# Editing a minibinder against a DUF4828 protein

Our target is a DUF4828 domain-containing protein from Lactobacillus selangorensis.

Target sequence: MGTIFGRHTAKAKRPAQDELAQAYVGIWHFVDGPTNKKHSLQILSNLSIKLDGQVLDGQIIGVTITTLTFLDHYGYQLKINADETGPYEIYDEAEDRSYQILKPPAPKTEPDDSKAAPQ

Starting binder: QELSVDAKRRLRVVEDAIEFYRLVQSGIYDPNDPEIKKKARRILSRLRAVAGSKEPYSSELLELLRDNGFEFDELLEFFEELAQ

Here is the predicted structure of the unmutated complex.
Amino acid sequence: MGTIFGRHTAKAKRPAQDELAQAYVGIWHFVDGPTNKKHSLQILSNLSIKLDGQVLDGQIIGVTITTLTFLDHYGYQLKINADETGPYEIYDEAEDRSYQILKPPAPKTEPDDSKAAPQ
Amino acid sequence: QELSVDAKRRLRVVEDAIEFYRLVQSGIYDPNDPEIKKKARRILSRLRAVAGSKEPYSSELLELLRDNGFEFDELLEFFEELAQ
Repeated sequence: MGTIFGRHTAKAKRPAQDELAQAYVGIWHFVDGPTNKKHSLQILSNLSIKLDGQVLDGQIIGVTITTLTFLDHYGYQLKINADETGPYEIYDEAEDRSYQILKPPAPKTEPDDSKAAPQ
Repeated sequence: QELSVDAKRRLRVVEDAIEFYRLVQSGIYDPNDPEIKKKARRILSRLRAVAGSKEPYSSELLELLRDNGFEFDELLEFFEELAQ
């Protein structure tokens, strides 16, 4: 009867990087401060990445619950930082700039006390 | 003028390579320093990616090279030698 000490480690499936990367799927808007121009970074479910609607040639080289790192064809990194609410910041190595992702208003059930009260 | 994202990245690669070349030629960067060689290997890899892209030599990139007195292959050869 050999069911008791069956080792499941050989058949254990780790979540692929693709599964972790799904948390980053979406369209993430940000503003270039000097020009006040709105931009978008889209991460598709097939894990391709578009910047302002243009596909970036490259591949995801690292994913954690707090970061996704994309390496473009030229060897520049694009790094997305995330927290419990989702992606909040983009670092673009090619431009040497960080951008804050525009977020919708906070949910009504969790007040945001980090903002100044309305005047 | 609106360049594609990819074209802007190709320009950035060449701009960075020209700046690095000048820092080496002026003596600010020591070509025998292992850290300088490491940076040169990164730039070489990026120059090779430009050369292998679909449209490697846009008019803007050729203008940048000409305005700075370079041919693309001169930069490539410089970095190939330095990166060794």

Every structure and binding effect here comes from computational prediction, not from laboratory measurement.

## Trial 1: p.Glu55Pro

We begin with p.Glu55Pro, which ranks about level with the starting design, so the start remains our incumbent, the best design so far. Neither glutamate nor proline at this binder loop position touches the target steadily, which probably explains the indifference.

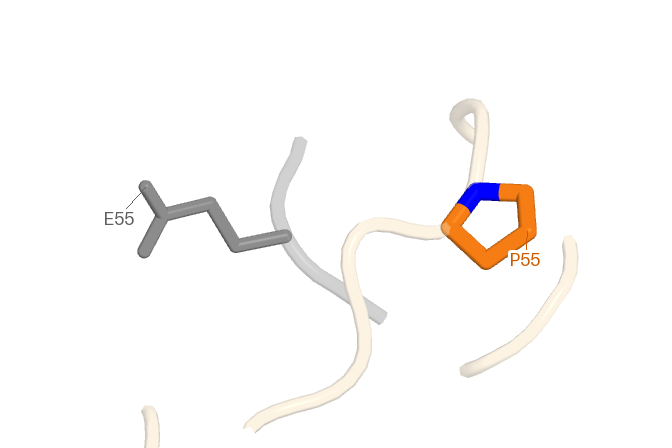
Here is p.Glu55Pro, the old binder laid onto the new pose, with old side chains gray, new ones orange and target residues blue in all close-ups, though none is near enough to draw here. Each close-up shows one of several predicted models, with close polar atoms joined by dashes; the discussion ignores those that don't recur across predictions.

## Trial 2: p.Ile28Val and p.Ser53Thr

Together, p.Ile28Val and p.Ser53Thr give a better predicted binder, and both carry forward. Both lie in loops. Position 28 has no steady target contact either way, but where Ser53 only grazes the target's Tyr74, threonine, with its extra methyl group, packs against it. The binder's Arg12 also gains a salt bridge to target Glu95, while its Arg46 loses a hydrogen bond to the Tyr74 backbone. The packing is a plausible cause, but we cannot separate the edits.

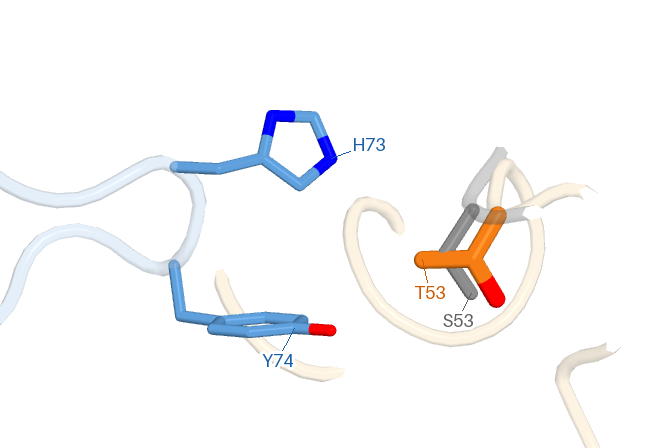
The p.Ser53Thr site is shown with target His73 and Tyr74.

## Trial 3: p.Asp6Ser

For p.Asp6Ser, the predicted effect is strongly negative. In the incumbent, Asp6 on the first helix both hydrogen-bonds to and packs against target Tyr74. Serine is shorter and uncharged, and may not hold that tyrosine, but without a reliable pose we can only guess.

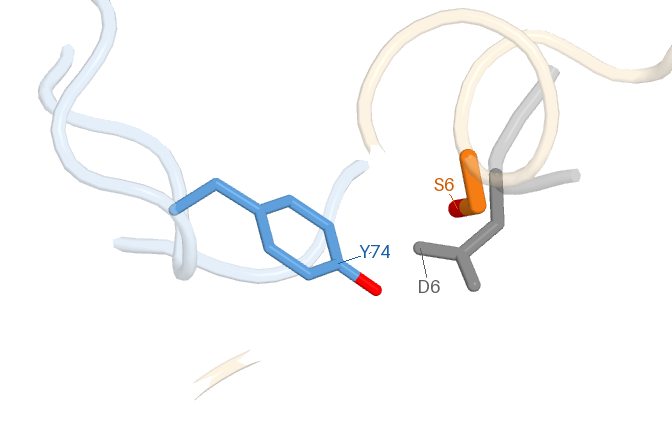
This is p.Asp6Ser beside target Tyr74.

## Trial 4: p.Val13Ile

Next, p.Val13Ile ranks lower. Either side chain on this first helix packs against target Tyr74 and Tyr76. Nearby, binder Asp16 loses its hydrogen bond to Tyr76, although the binder gains links from Asp6 to target His73 and from Arg42 to target Glu93. Perhaps the extra carbon disturbs a snug fit.

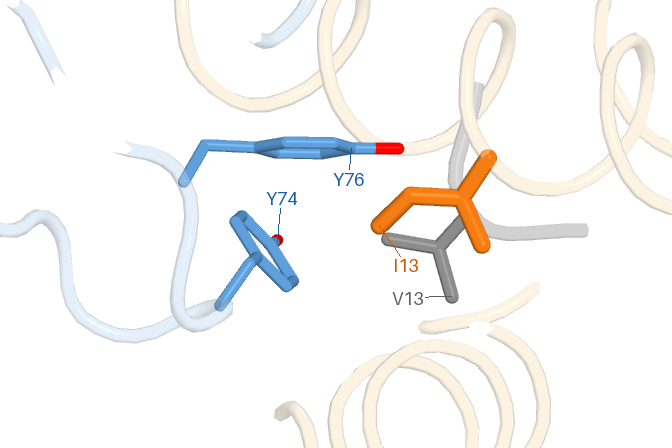
Here p.Val13Ile appears with target Tyr74 and Tyr76.

## Trial 5: p.Val5Asn and p.Asp6His

Combining p.Val5Asn with p.Asp6His makes a far poorer predicted binder. In the incumbent's first helix, Val5 rests against target Leu51, Gln54 and Leu56, with a backbone hydrogen bond to Gln54, and Asp6 holds target Tyr74. The variant has no trustworthy pose. A polar amide among leucines could be responsible, and so could losing the aspartate.

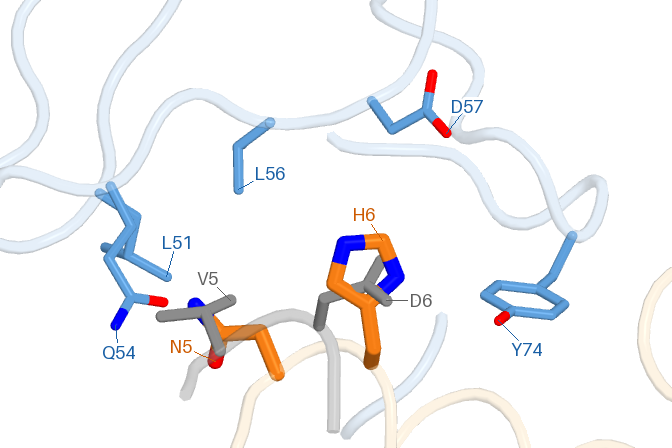
We see p.Val5Asn and p.Asp6His with target Leu51, Gln54, Leu56 and Tyr74.

## Trial 6: p.Asp16Asn

With p.Asp16Asn, the design ranks far higher and becomes the incumbent. This first-helix position keeps its hydrogen bond to target Tyr76 and adds one to the backbone of target Ala94. Consider the chemistry: an amide can donate hydrogen bonds, which a carboxylate cannot. Removing a negative charge near the target's acidic Glu93, Glu95 and Asp96 probably helps too.

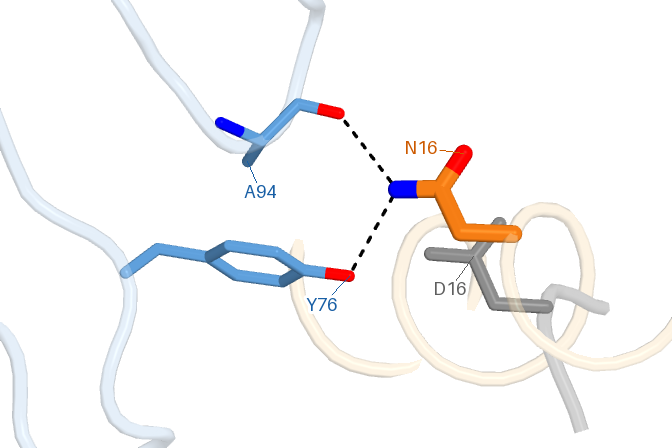
The view shows p.Asp16Asn with target Tyr76 and Ala94.

## Trial 7: p.Arg46Lys

On the second helix, p.Arg46Lys has a negative predicted effect. Arginine here hydrogen-bonds to the backbone of target Gly75, packs on Tyr76 and forms a salt bridge with Glu93. Lysine keeps the first two but loses the bridge, which binder Arg42 takes up. Positive charge alone seems insufficient; arginine's reach and broad tip may matter.

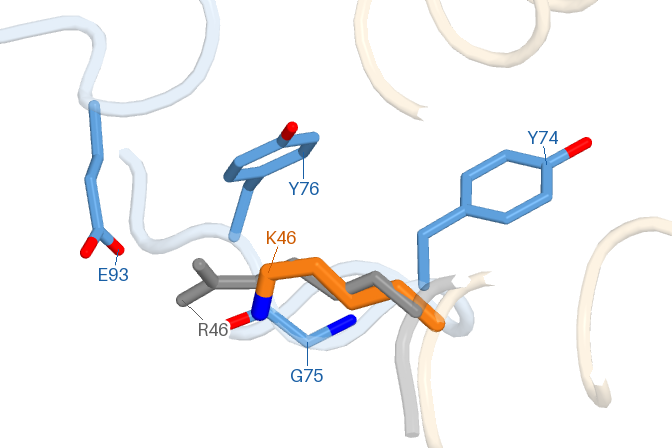
Target Gly75, Tyr76 and Glu93 accompany p.Arg46Lys.

## Trial 8: p.Val5Ala and p.Arg12Glu

The pair p.Val5Ala and p.Arg12Glu, both on the first helix, ranks far lower. Alanine keeps the backbone bond to target Gln54 but gives up valine's packing on Leu51 and Gln54. At binder position 12, a salt bridge to target Glu95 becomes a meeting of two negative charges. Both changes look costly, and we cannot apportion the loss.

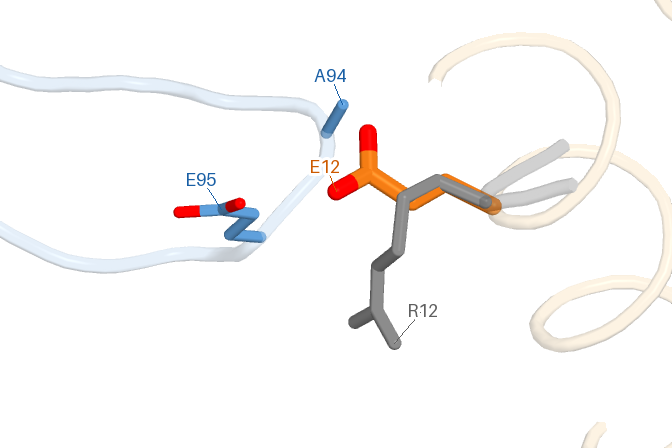
Here is p.Arg12Glu near target Ala94 and Glu95.

## Trial 9: p.Asn16His

Now p.Asn16His yields a better predicted binder, our new incumbent. Histidine keeps the hydrogen bond to target Tyr76, trades the Ala94 backbone bond for one to Asp96, and packs against Tyr76 and Ala94. The binder's Arg12 gains a salt bridge to Asp96, and both Arg12 and Val13 gain backbone bonds to Tyr76. The ring seems to suit this spot by offering a flat surface as well as polar atoms.

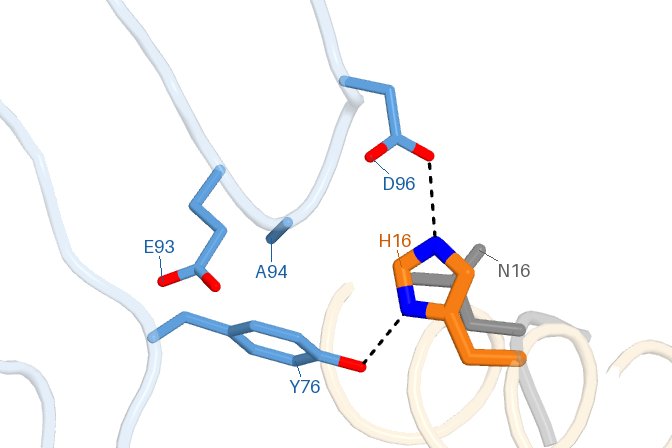
This shows p.Asn16His with target Tyr76, Ala94 and Asp96.

## Trial 10: p.Arg46Thr

The design carrying p.Arg46Thr ranks lower. Short threonine loses arginine's contacts with target Gly75, Tyr76 and Glu93, and merely brushes Tyr74. Binder Arg12 also loses bonds to target Tyr76, Ala94 and Asp96. Notice that binder Arg42 takes over the Gly75 and Glu93 links, which may cushion the loss.

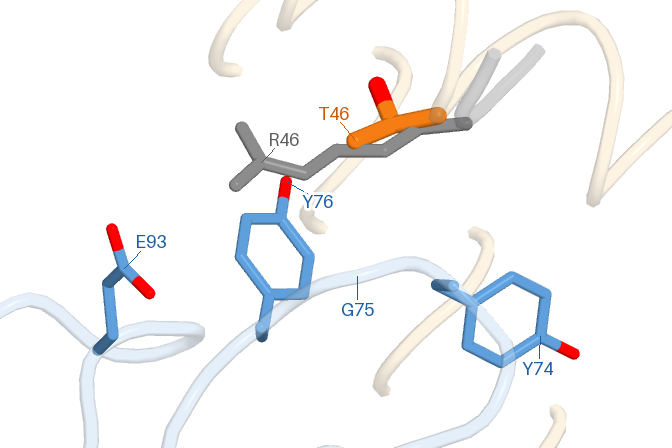
We view p.Arg46Thr with target Tyr74, Gly75, Tyr76 and Glu93.

## Trial 11: p.Arg46Val

The predicted effect of p.Arg46Val is strongly negative, and no dependable pose emerges. Valine's side chain can supply neither arginine's hydrogen bond to target Gly75 nor its salt bridge to Glu93. The contacts cannot tell us why it fares worse than the similarly sized threonine.

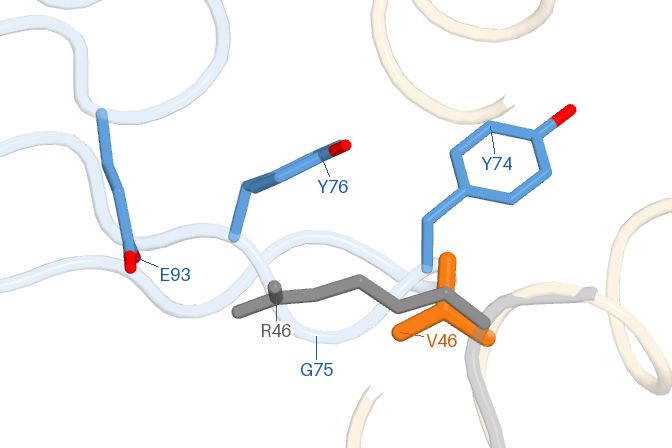
The p.Arg46Val variant is laid onto the earlier design's pose, with target Gly75, Tyr76 and Glu93.

## Trial 12: p.Val50Leu

With p.Val50Leu, the ranking is essentially unchanged, and the incumbent stays. Valine on the second helix packs against target Tyr74, while leucine hardly reaches it. Binder Thr53 loses its Tyr74 packing and Arg46 its bond to target Gly75, but binder Ala49 and Arg42 gain contacts with target His73 and Glu93, respectively. These shifts may roughly cancel.

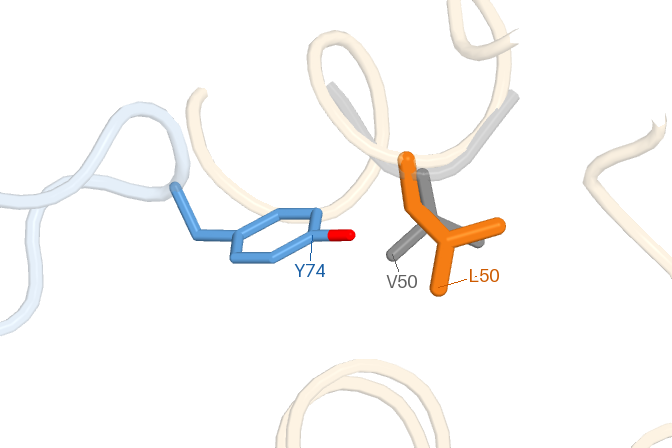
Here p.Val50Leu is drawn with target Tyr74.

## Trial 13: p.Arg46Gln

A far poorer predicted binder comes from p.Arg46Gln. Glutamine still packs on target Tyr76 and bonds to the backbone, now at Tyr74 instead of Gly75. But the Glu93 salt bridge is gone, with no new bridge from binder Arg42, and binder Arg12 and His16 both release target Asp96. Hydrogen bonding and packing apparently cannot replace that bridge.

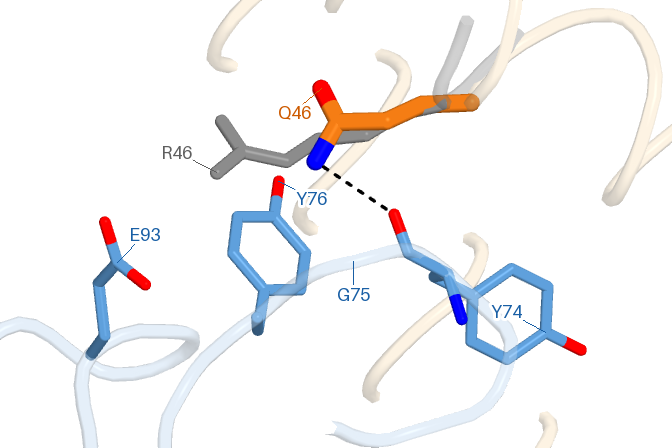
The p.Arg46Gln site appears with target Tyr74, Gly75, Tyr76 and Glu93.

## Trial 14: p.His16Lys

For p.His16Lys, the ranking is much lower. You might expect lysine to suit an acidic surface, yet it only skims target Tyr76, Glu93 and Ala94, losing histidine's hydrogen bonds and packing. The binder also loses Arg12's bridge to target Asp96 and Thr53's packing on target Tyr74. Well-placed hydrogen bonds seem to count for more here than positive charge.

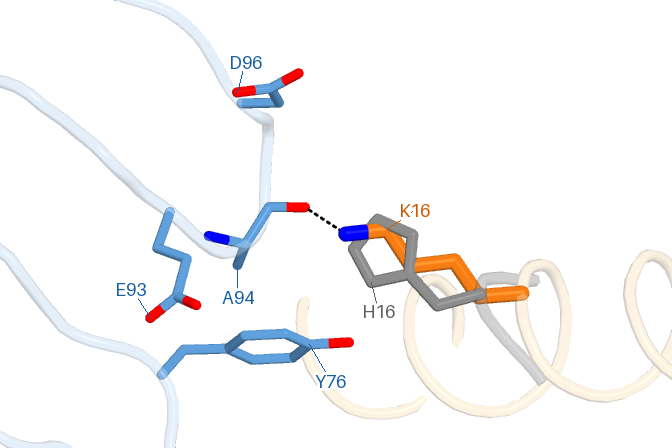
This is p.His16Lys with target Tyr76, Glu93, Ala94 and Asp96.

## Trial 15: p.Arg12Gln

The edit p.Arg12Gln has a large negative predicted effect. Glutamine keeps the backbone bond to target Tyr76 and the packing on Ala94, and hydrogen-bonds to Glu95. However, it loses arginine's bond to the Ala94 backbone and its salt bridge to Asp96, which binder His16 also releases. A new bridge from binder Lys8 to Glu95 does not compensate, suggesting that position 12 itself needs a long, positive side chain.

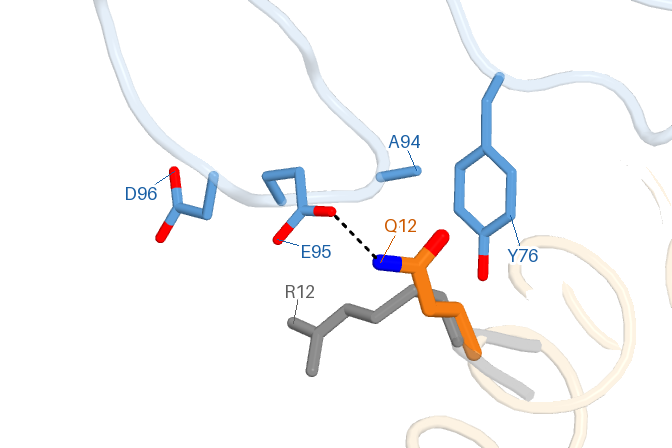
We see p.Arg12Gln with target Tyr76, Ala94, Glu95 and Asp96.

## Trial 16: p.Arg9Gln

With p.Arg9Gln, we get a much poorer predicted binder. Arginine on the first helix forms salt bridges with target Asp72 and Asp92. Glutamine retains the packing on target Tyr74 but manages only a hydrogen bond to Asp72. Binder Val5 and Arg12 lose contacts too. A neutral amide probably cannot satisfy this pair of carboxylates.

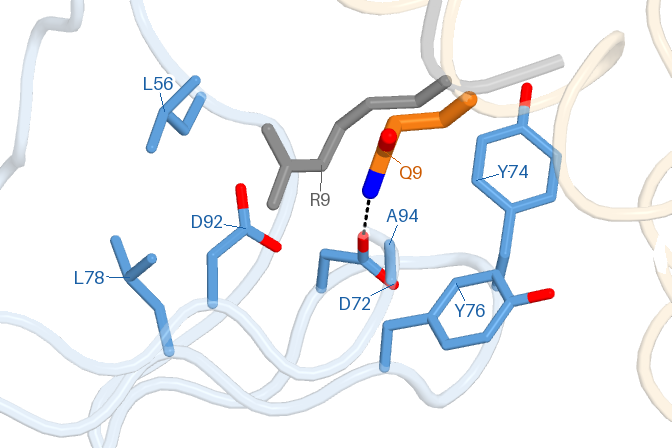
Target Asp72, Tyr74 and Asp92 are shown around p.Arg9Gln.

## Trial 17: p.Arg12Ala and p.Val50Ile

Together, p.Arg12Ala and p.Val50Ile rank far lower. Alanine keeps only the packing on target Ala94, losing arginine's contacts with Tyr76, Glu95 and Asp96. Isoleucine packs on target Tyr74, as valine does. Binder His16 and Thr53 lose their links to Asp96 and Tyr74, respectively. Trial 15 makes the missing arginine the likelier cause, though neither edit is tested alone.

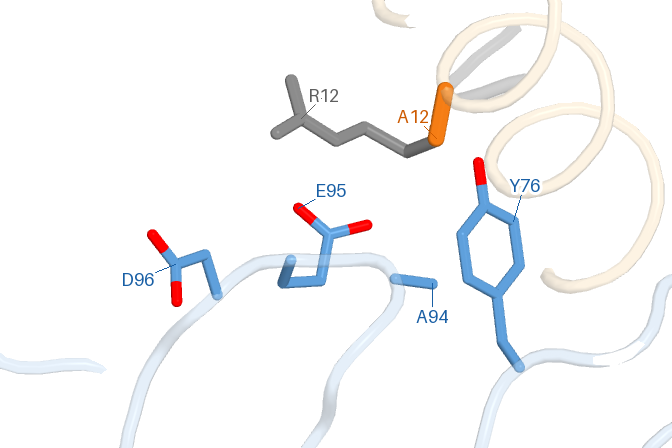
Here is p.Arg12Ala with target Tyr76, Ala94, Glu95 and Asp96.

## The final design

Our best design comes from trial 9 and carries p.Asp16His, p.Ile28Val and p.Ser53Thr. It ranks far higher than the start, and its interface is confidently predicted.

Final binder: QELSVDAKRRLRVVEHAIEFYRLVQSGVYDPNDPEIKKKARRILSRLRAVAGTKEPYSSELLELLRDNGFEFDELLEFFEELAQ

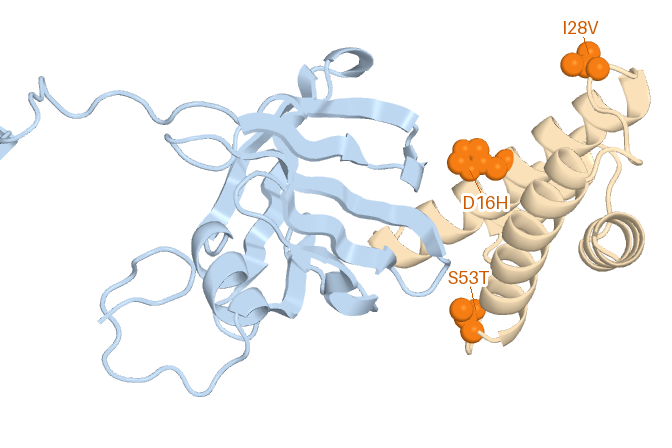
The whole final complex shows the target in pale blue, the binder in pale orange and the side chains that differ from the start as orange spheres.

## What this target wants

The predictions favor a binder that surrounds the target's Tyr74 and Tyr76 and pairs with the acids beside them. Three binder arginines do that pairing: Arg9 with target Asp72 and Asp92, Arg12 with Asp96, and Arg46 with Glu93. Every replacement tried ranks lower, even lysine at 46.

At binder position 16, they favor a side chain that hydrogen-bonds to both Tyr76 and the target's Ala94–Asp96 stretch: histidine first, then asparagine, with aspartate and lysine well behind.

Around the tyrosines, they favor keeping the binder's Asp6 and compact Val13. Binder Val5 against target Leu51, and Thr53 against Tyr74, look useful, although neither is edited alone. Binder position 50 tolerates leucine, and position 55 proline.

To preserve predicted binding, avoid removing those arginines, placing negative charge opposite the target's acidic patch, or enlarging Val13.